# Single-residue replacements in a minibinder against a Bacillales radical SAM protein

Target, a radical SAM protein from Bacillales (possibly one domain of it): MEEHFSHNRRLGIPIPAFDRDWDEYSPKTQQMILFQWEKIRGRIPDRIAELEADINRKQAELSDEGNFERSCRLNSEISELASVINDLWLWYRTNQDITGKMHS

Starting minibinder, 72 residues: SEEERIAAVVEQIKEILKKVEKAARSKKDKELAANFRKAFEGYLKNGDLPLGFLQTMLRHLQAFYEELKARQ

Computed backbone of the complex, before any changes:
């Protein structure tokens, strides 16, 4: 459970939610937060794979779609899923925002 | 290159979309065009869709434009 994290419904994972500057946490608390984050980060590739599967299904539907209104809805859904995937990759690739400024 | 082909399709979509927005008269057609633009701009912002998908978007938009012209 995730003191210092808050579930994000759009992303489908907990995201850091700190109530103070990183440097104000004790070294022990900092280590616990980083450990929890690594566990959450480990789920991101599977979450992305789920969203990619959803996109693939919707793209296949779109390819055969003859109704422009349904085509627009499918396009909007795919665009949002792609946006979510991009945000998940950003969270996956960087720890900078969790720790604040980089040292060394 | 694929990047150049993607850019060309994006420009084609932009051009046809302007024509669609100008040709749309009913409230429903205007809403459809606006929804398409919103999704398309979302794709551009994320920079993440394959060429085949963009070509499908272009095809659907072209077909809709022809429908709008036929109703003029």

The site was a largely helical surface of the target, where nonpolar L62, F68, C72 and I78 lay among polar residues such as E69, S71, N75 and S79. The binder met it with helices 2 and 3. None of these binders was made or assayed, and all structures and binding effects were computed. Each mutant carried one replacement and was compared with the baseline, the best design up to that point.

1. F36A shortened a phenylalanine in binder helix 2 that rested against target F68 and C72. The mutant showed reduced predicted binding, and the baseline was retained. It could not be placed reliably on the target, so its contacts were unknown and the cause of the loss remained open.

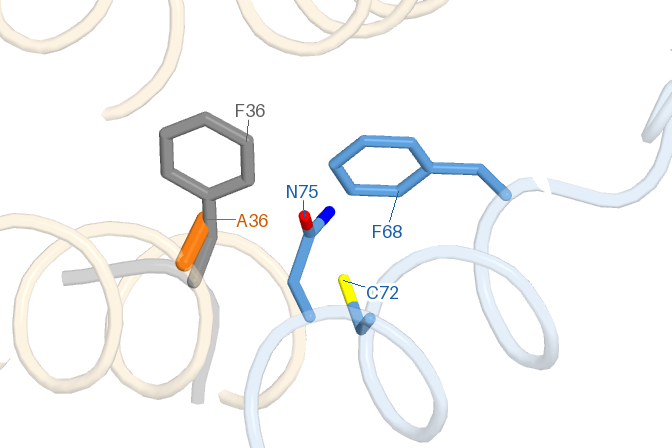
Binder replacement F36A, with the old side chain in gray, the new one in orange, and target F68, C72 and N75 in blue. In every panel, a dashed line is a polar contact in that particular model; the description keeps to bonds found in a majority of the models.

2. F53L exchanged a ring in binder helix 3, which lay against target Q59, L62 and I78, for a smaller aliphatic side chain. The modelled grip on the target was tighter, and the mutant became the baseline. Leucine only grazed target Q59, L62 and N75. Since direct contact decreased, the gain may have come from easier seating of the helix without the bulky ring.

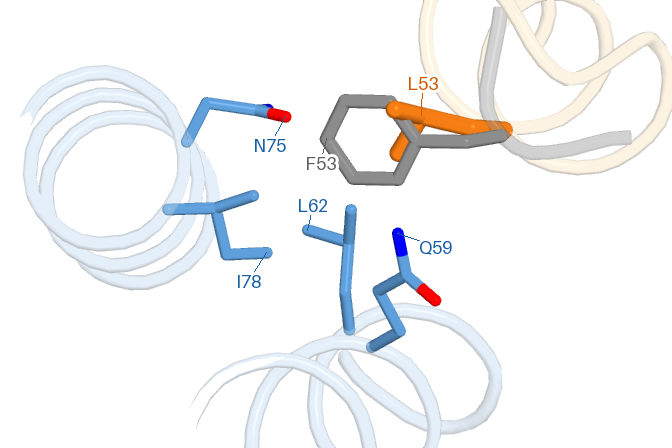
Binder replacement F53L beside target Q59, L62, N75 and I78.

3. F36S put a small polar residue in place of the binder ring that contacted target F68 and C72. The model suggested higher affinity, and F36S was carried forward with F53L. Serine made little contact with either residue, but binder L32 gained packing against target C72, binder L53 reached target I78, and binder H60 gained a hydrogen bond to target S71. Removing the ring may have let these neighbors settle. Size alone did not explain the contrast with alanine, although that replacement was made before F53L was present.

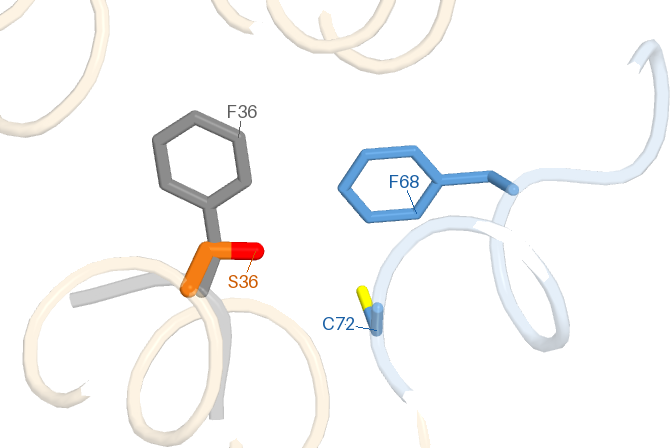
Binder replacement F36S beside target F68 and C72.

4. L32F enlarged a leucine in binder helix 2 that sat against target F68, E69 and C72. The replacement seemed to hurt predicted binding severely and was dropped. No dependable bound arrangement emerged. A rigid aromatic ring was probably a poor match for the space that leucine occupied.

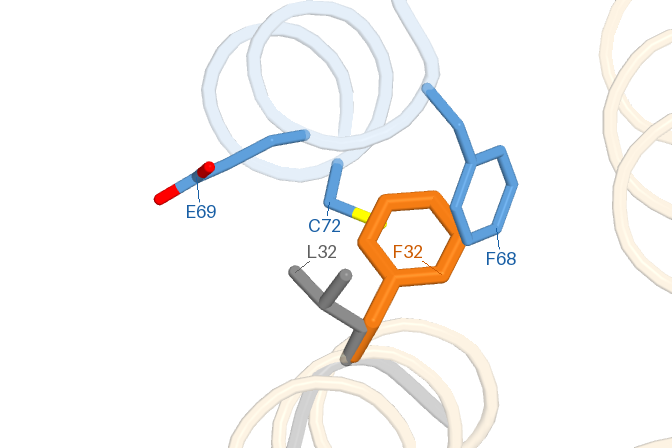
Binder replacement L32F, overlaid on the baseline pose, with target F68, E69 and C72.

5. R59K kept the positive charge at a position in binder helix 3 that only brushed target S63. The prediction indicated probably no real difference in affinity, and the baseline stood. Lysine touched S63 just as lightly, consistent with a peripheral position. The hydrogen bond from binder H60 to target S71 disappeared at no evident cost.

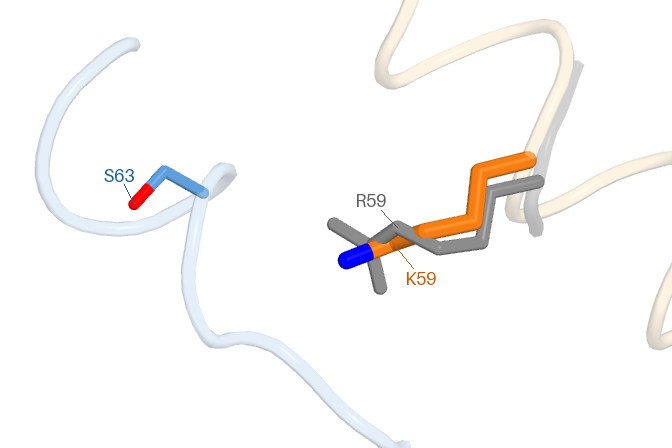
Binder replacement R59K beside target S63.

6. K28Y replaced a lysine in binder helix 2 that formed a salt bridge with target E69. The mutant showed essentially unchanged computed binding and was not adopted. Tyrosine lay against E69 and hydrogen-bonded to it, while binder L53 gained contact with target Q59. These interactions may have offset the loss of the charge pair.

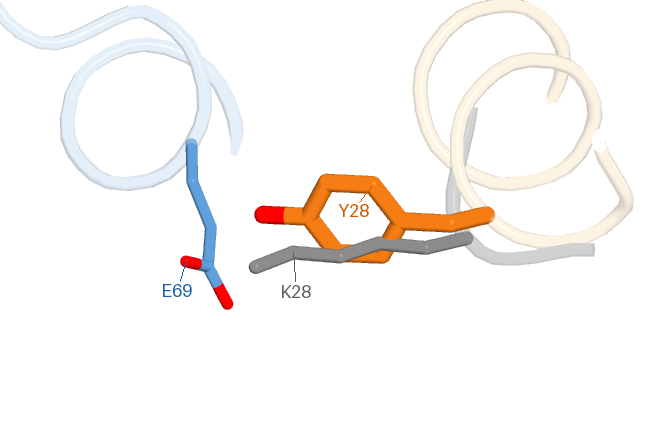
Binder replacement K28Y beside target E69.

7. H60F altered a histidine in binder helix 3 that contacted target L62, F68 and S71 and formed hydrogen bonds with S71 and the backbone of target E65. The predicted grip was far looser, so histidine stayed. The binder shifted, placing phenylalanine against target F68, S71, C72 and N75. New contacts appeared, including binder Y43 with target A82, but Y43 lost its hydrogen bond to the target N75 backbone, and binder L32 and A39 parted from target E69 and N75, respectively. The phenyl ring could not reproduce histidine's hydrogen bonds, which had probably helped to position the binder.

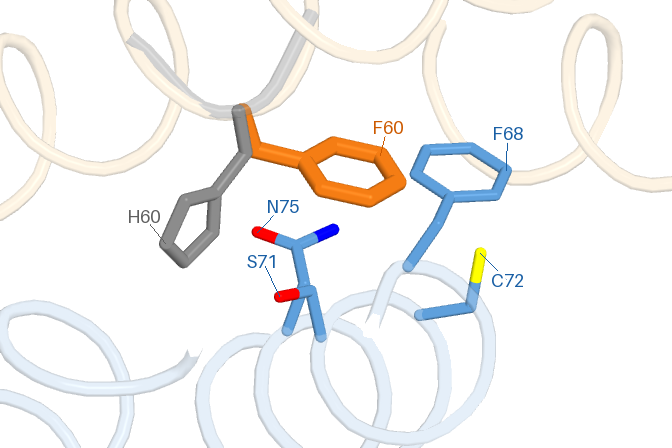
Binder replacement H60F, with the earlier binder overlaid on the new pose, beside target F68, S71, C72 and N75.

8. T56S removed a methyl group from a threonine in binder helix 3 that leaned on target L62. The model suggested lower affinity, and the baseline was kept. Serine scarcely reached L62, and the hydrogen bond between binder H60 and target S71 was lost. Because R59K had lost that bond without penalty, reduced nonpolar contact with L62 was the likelier cause.

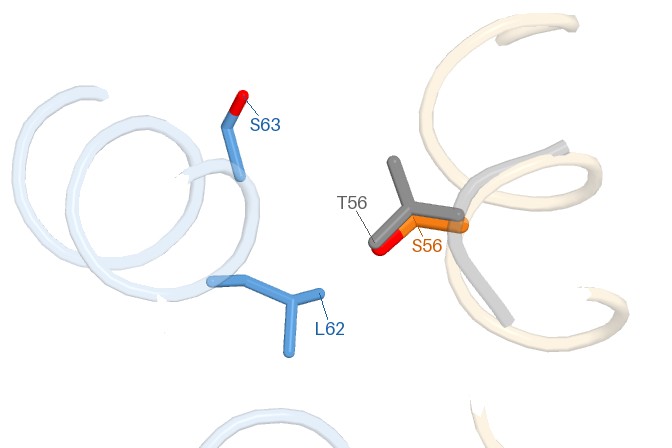
Binder replacement T56S beside target L62 and S63.

9. G42H added a side chain where a glycine in binder helix 2 lay just within reach of target S79. In the calculation this seemed to hurt binding greatly, and glycine was retained. Histidine rested against S79, while binder H60 again lost its hydrogen bond to target S71. The contacts did not account for so large a loss, though added bulk may have hindered close approach of the helices.

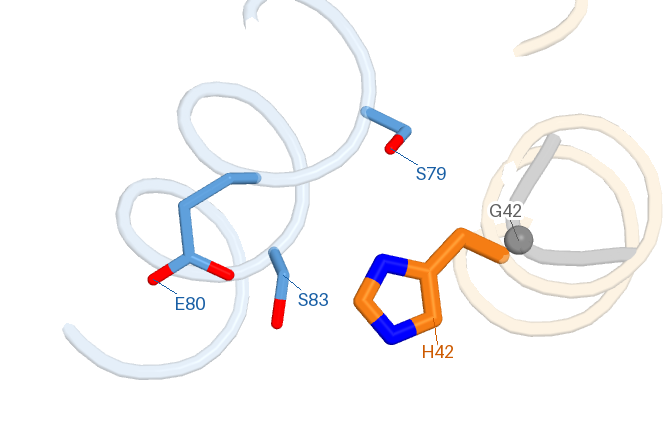
Binder replacement G42H beside target S79, E80 and S83.

10. S36D introduced a negative charge at the binder serine that lightly touched target F68 and C72. The computed result pointed to a probable large loss in affinity, and serine stayed. The mutant had no well-defined placement on the target. A carboxylate would plausibly be costly to bury beside these nonpolar residues, whereas serine's neutral hydroxyl could be accommodated.

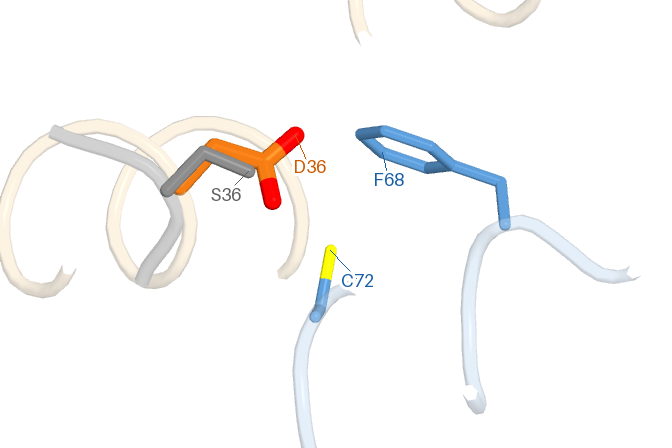
Binder replacement S36D, overlaid on the baseline pose, with target F68 and C72.

11. L32I substituted an isomer for the binder leucine in contact with target F68, E69 and C72. The mutant showed sharply reduced predicted binding and was discarded. Its complex was too uncertain for contacts to be assigned. Isoleucine matched leucine in size but branched closer to the backbone, so this result and L32F together suggested that the position depended on shape as well as hydrophobicity.

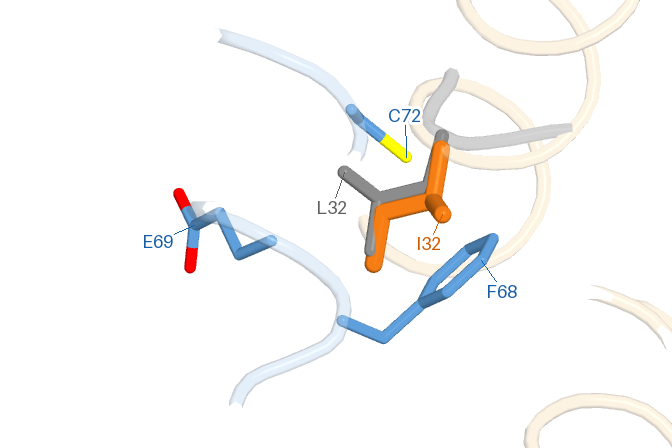
Binder replacement L32I, overlaid on the baseline pose, with target F68, E69 and C72.

12. F64S removed a ring in binder helix 3 that lay against target F68. The modelled grip became much looser, and the baseline was unchanged. No reliable binding geometry was obtained. Serine presumably left a gap in the nonpolar cluster that binder L32, L61 and F64 had formed around the target ring.

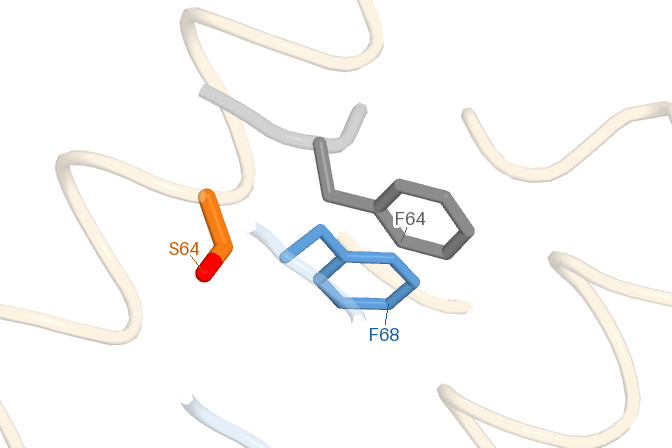
Binder replacement F64S beside target F68.

13. A39N placed an amide at an alanine in binder helix 2 that contacted target N75. The model left affinity about where it was, and alanine was kept. Asparagine lay against target N75 and S76 and hydrogen-bonded to S76 and the C72 backbone, while binder N46 gained a bond to the target S79 backbone. However, binder L32 lost contact with target C72, and binder H60 lost its bond to target S71. These gains and losses may have cancelled.

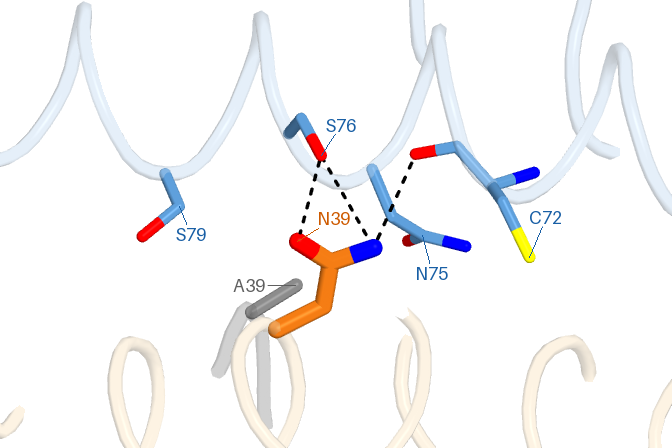
Binder replacement A39N beside target C72, N75, S76 and S79.

14. R59Q removed the charge from the binder arginine that skimmed target S63. Predicted affinity was probably no different, and the replacement was not carried forward. Glutamine made no persistent contact with the target. Together with R59K, this implied that position 59 contributed little.

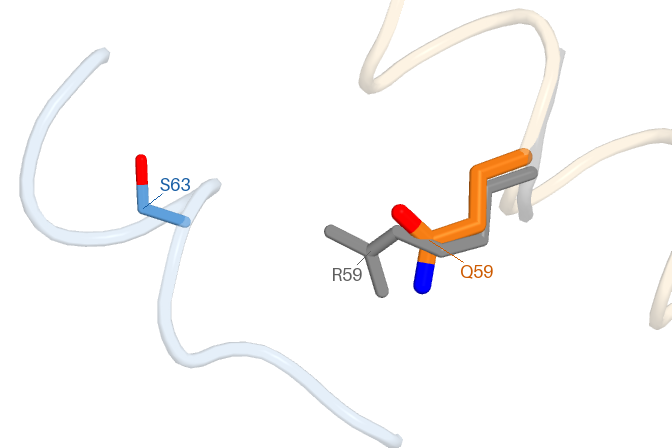
Binder replacement R59Q beside target S63.

15. D48F replaced an aspartate in the loop between binder helices 2 and 3 that had no lasting contact with the target. The mutant showed greatly improved predicted binding and became the baseline. Phenylalanine settled against target I55, I78 and A82, and binder H60 gained packing against target E65. The ring probably extended the interface over a hydrophobic patch that the charged aspartate had left unused.

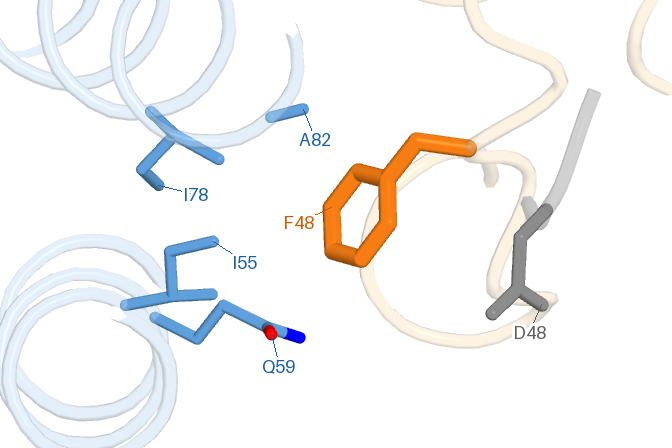
Binder replacement D48F beside target I55, Q59, I78 and A82.

16. L53F restored the original ring at the binder leucine that contacted target I78, now with S36 and F48 present in the binder. The computed grip was looser, and leucine was retained. Phenylalanine again reached target Q59, L62 and I78, but binder M57 lost packing against target N75, as did binder H60 against target E65 and S71. The larger residue apparently made its own contacts at the expense of its neighbors, in agreement with mutant 2.

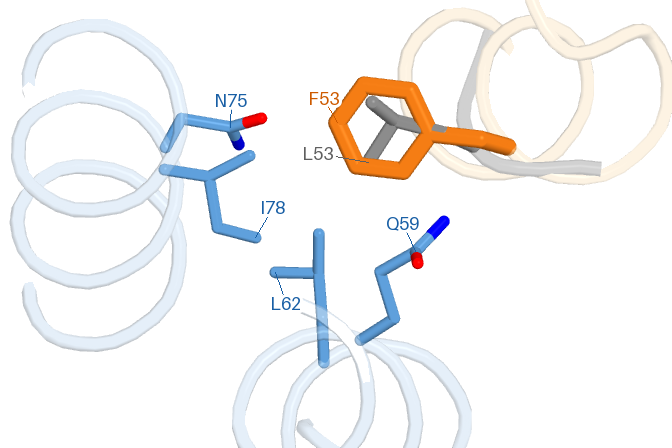
Binder replacement L53F beside target Q59, L62, N75 and I78.

The best design overall was mutant 15, which combined F36S, D48F and F53L. It was predicted to bind far better than the starting design, and its interface was modelled with confidence.

Final sequence: SEEERIAAVVEQIKEILKKVEKAARSKKDKELAANSRKAFEGYLKNGFLPLGLLQTMLRHLQAFYEELKARQ

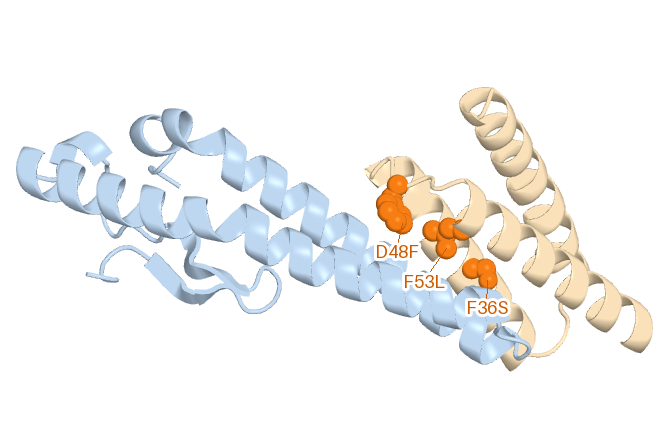
The whole final complex, with the target in pale blue, the binder in pale orange, and the side chains introduced by F36S, D48F and F53L as orange spheres.

The predictions favored a binder that covered two nonpolar areas of this target. Around target F68, they preferred leucine at binder position 32, phenylalanine at 64, and a histidine at 60 able both to pack and to hydrogen-bond to the target E65 backbone. At target I55, I78 and A82, they preferred a large hydrophobic residue, phenylalanine, at binder position 48. Between these areas, binder T56 against target L62 and binder L53 against target I78 fared best, and small, neutral serine was the best residue tried at binder position 36. Binder Y43 and N46 supplied hydrogen bonds to target N75 and N86, respectively, but were never varied.

Binder positions 28, 39 and 59 tolerated the replacements tried, and extra hydrogen bonds alone brought no predicted gain. The predictions disfavored aspartate or alanine at binder position 36, isoleucine or phenylalanine at 32, a bulky histidine in place of G42, phenylalanine at 53 or 60, and trimming of 56 or 64 to serine.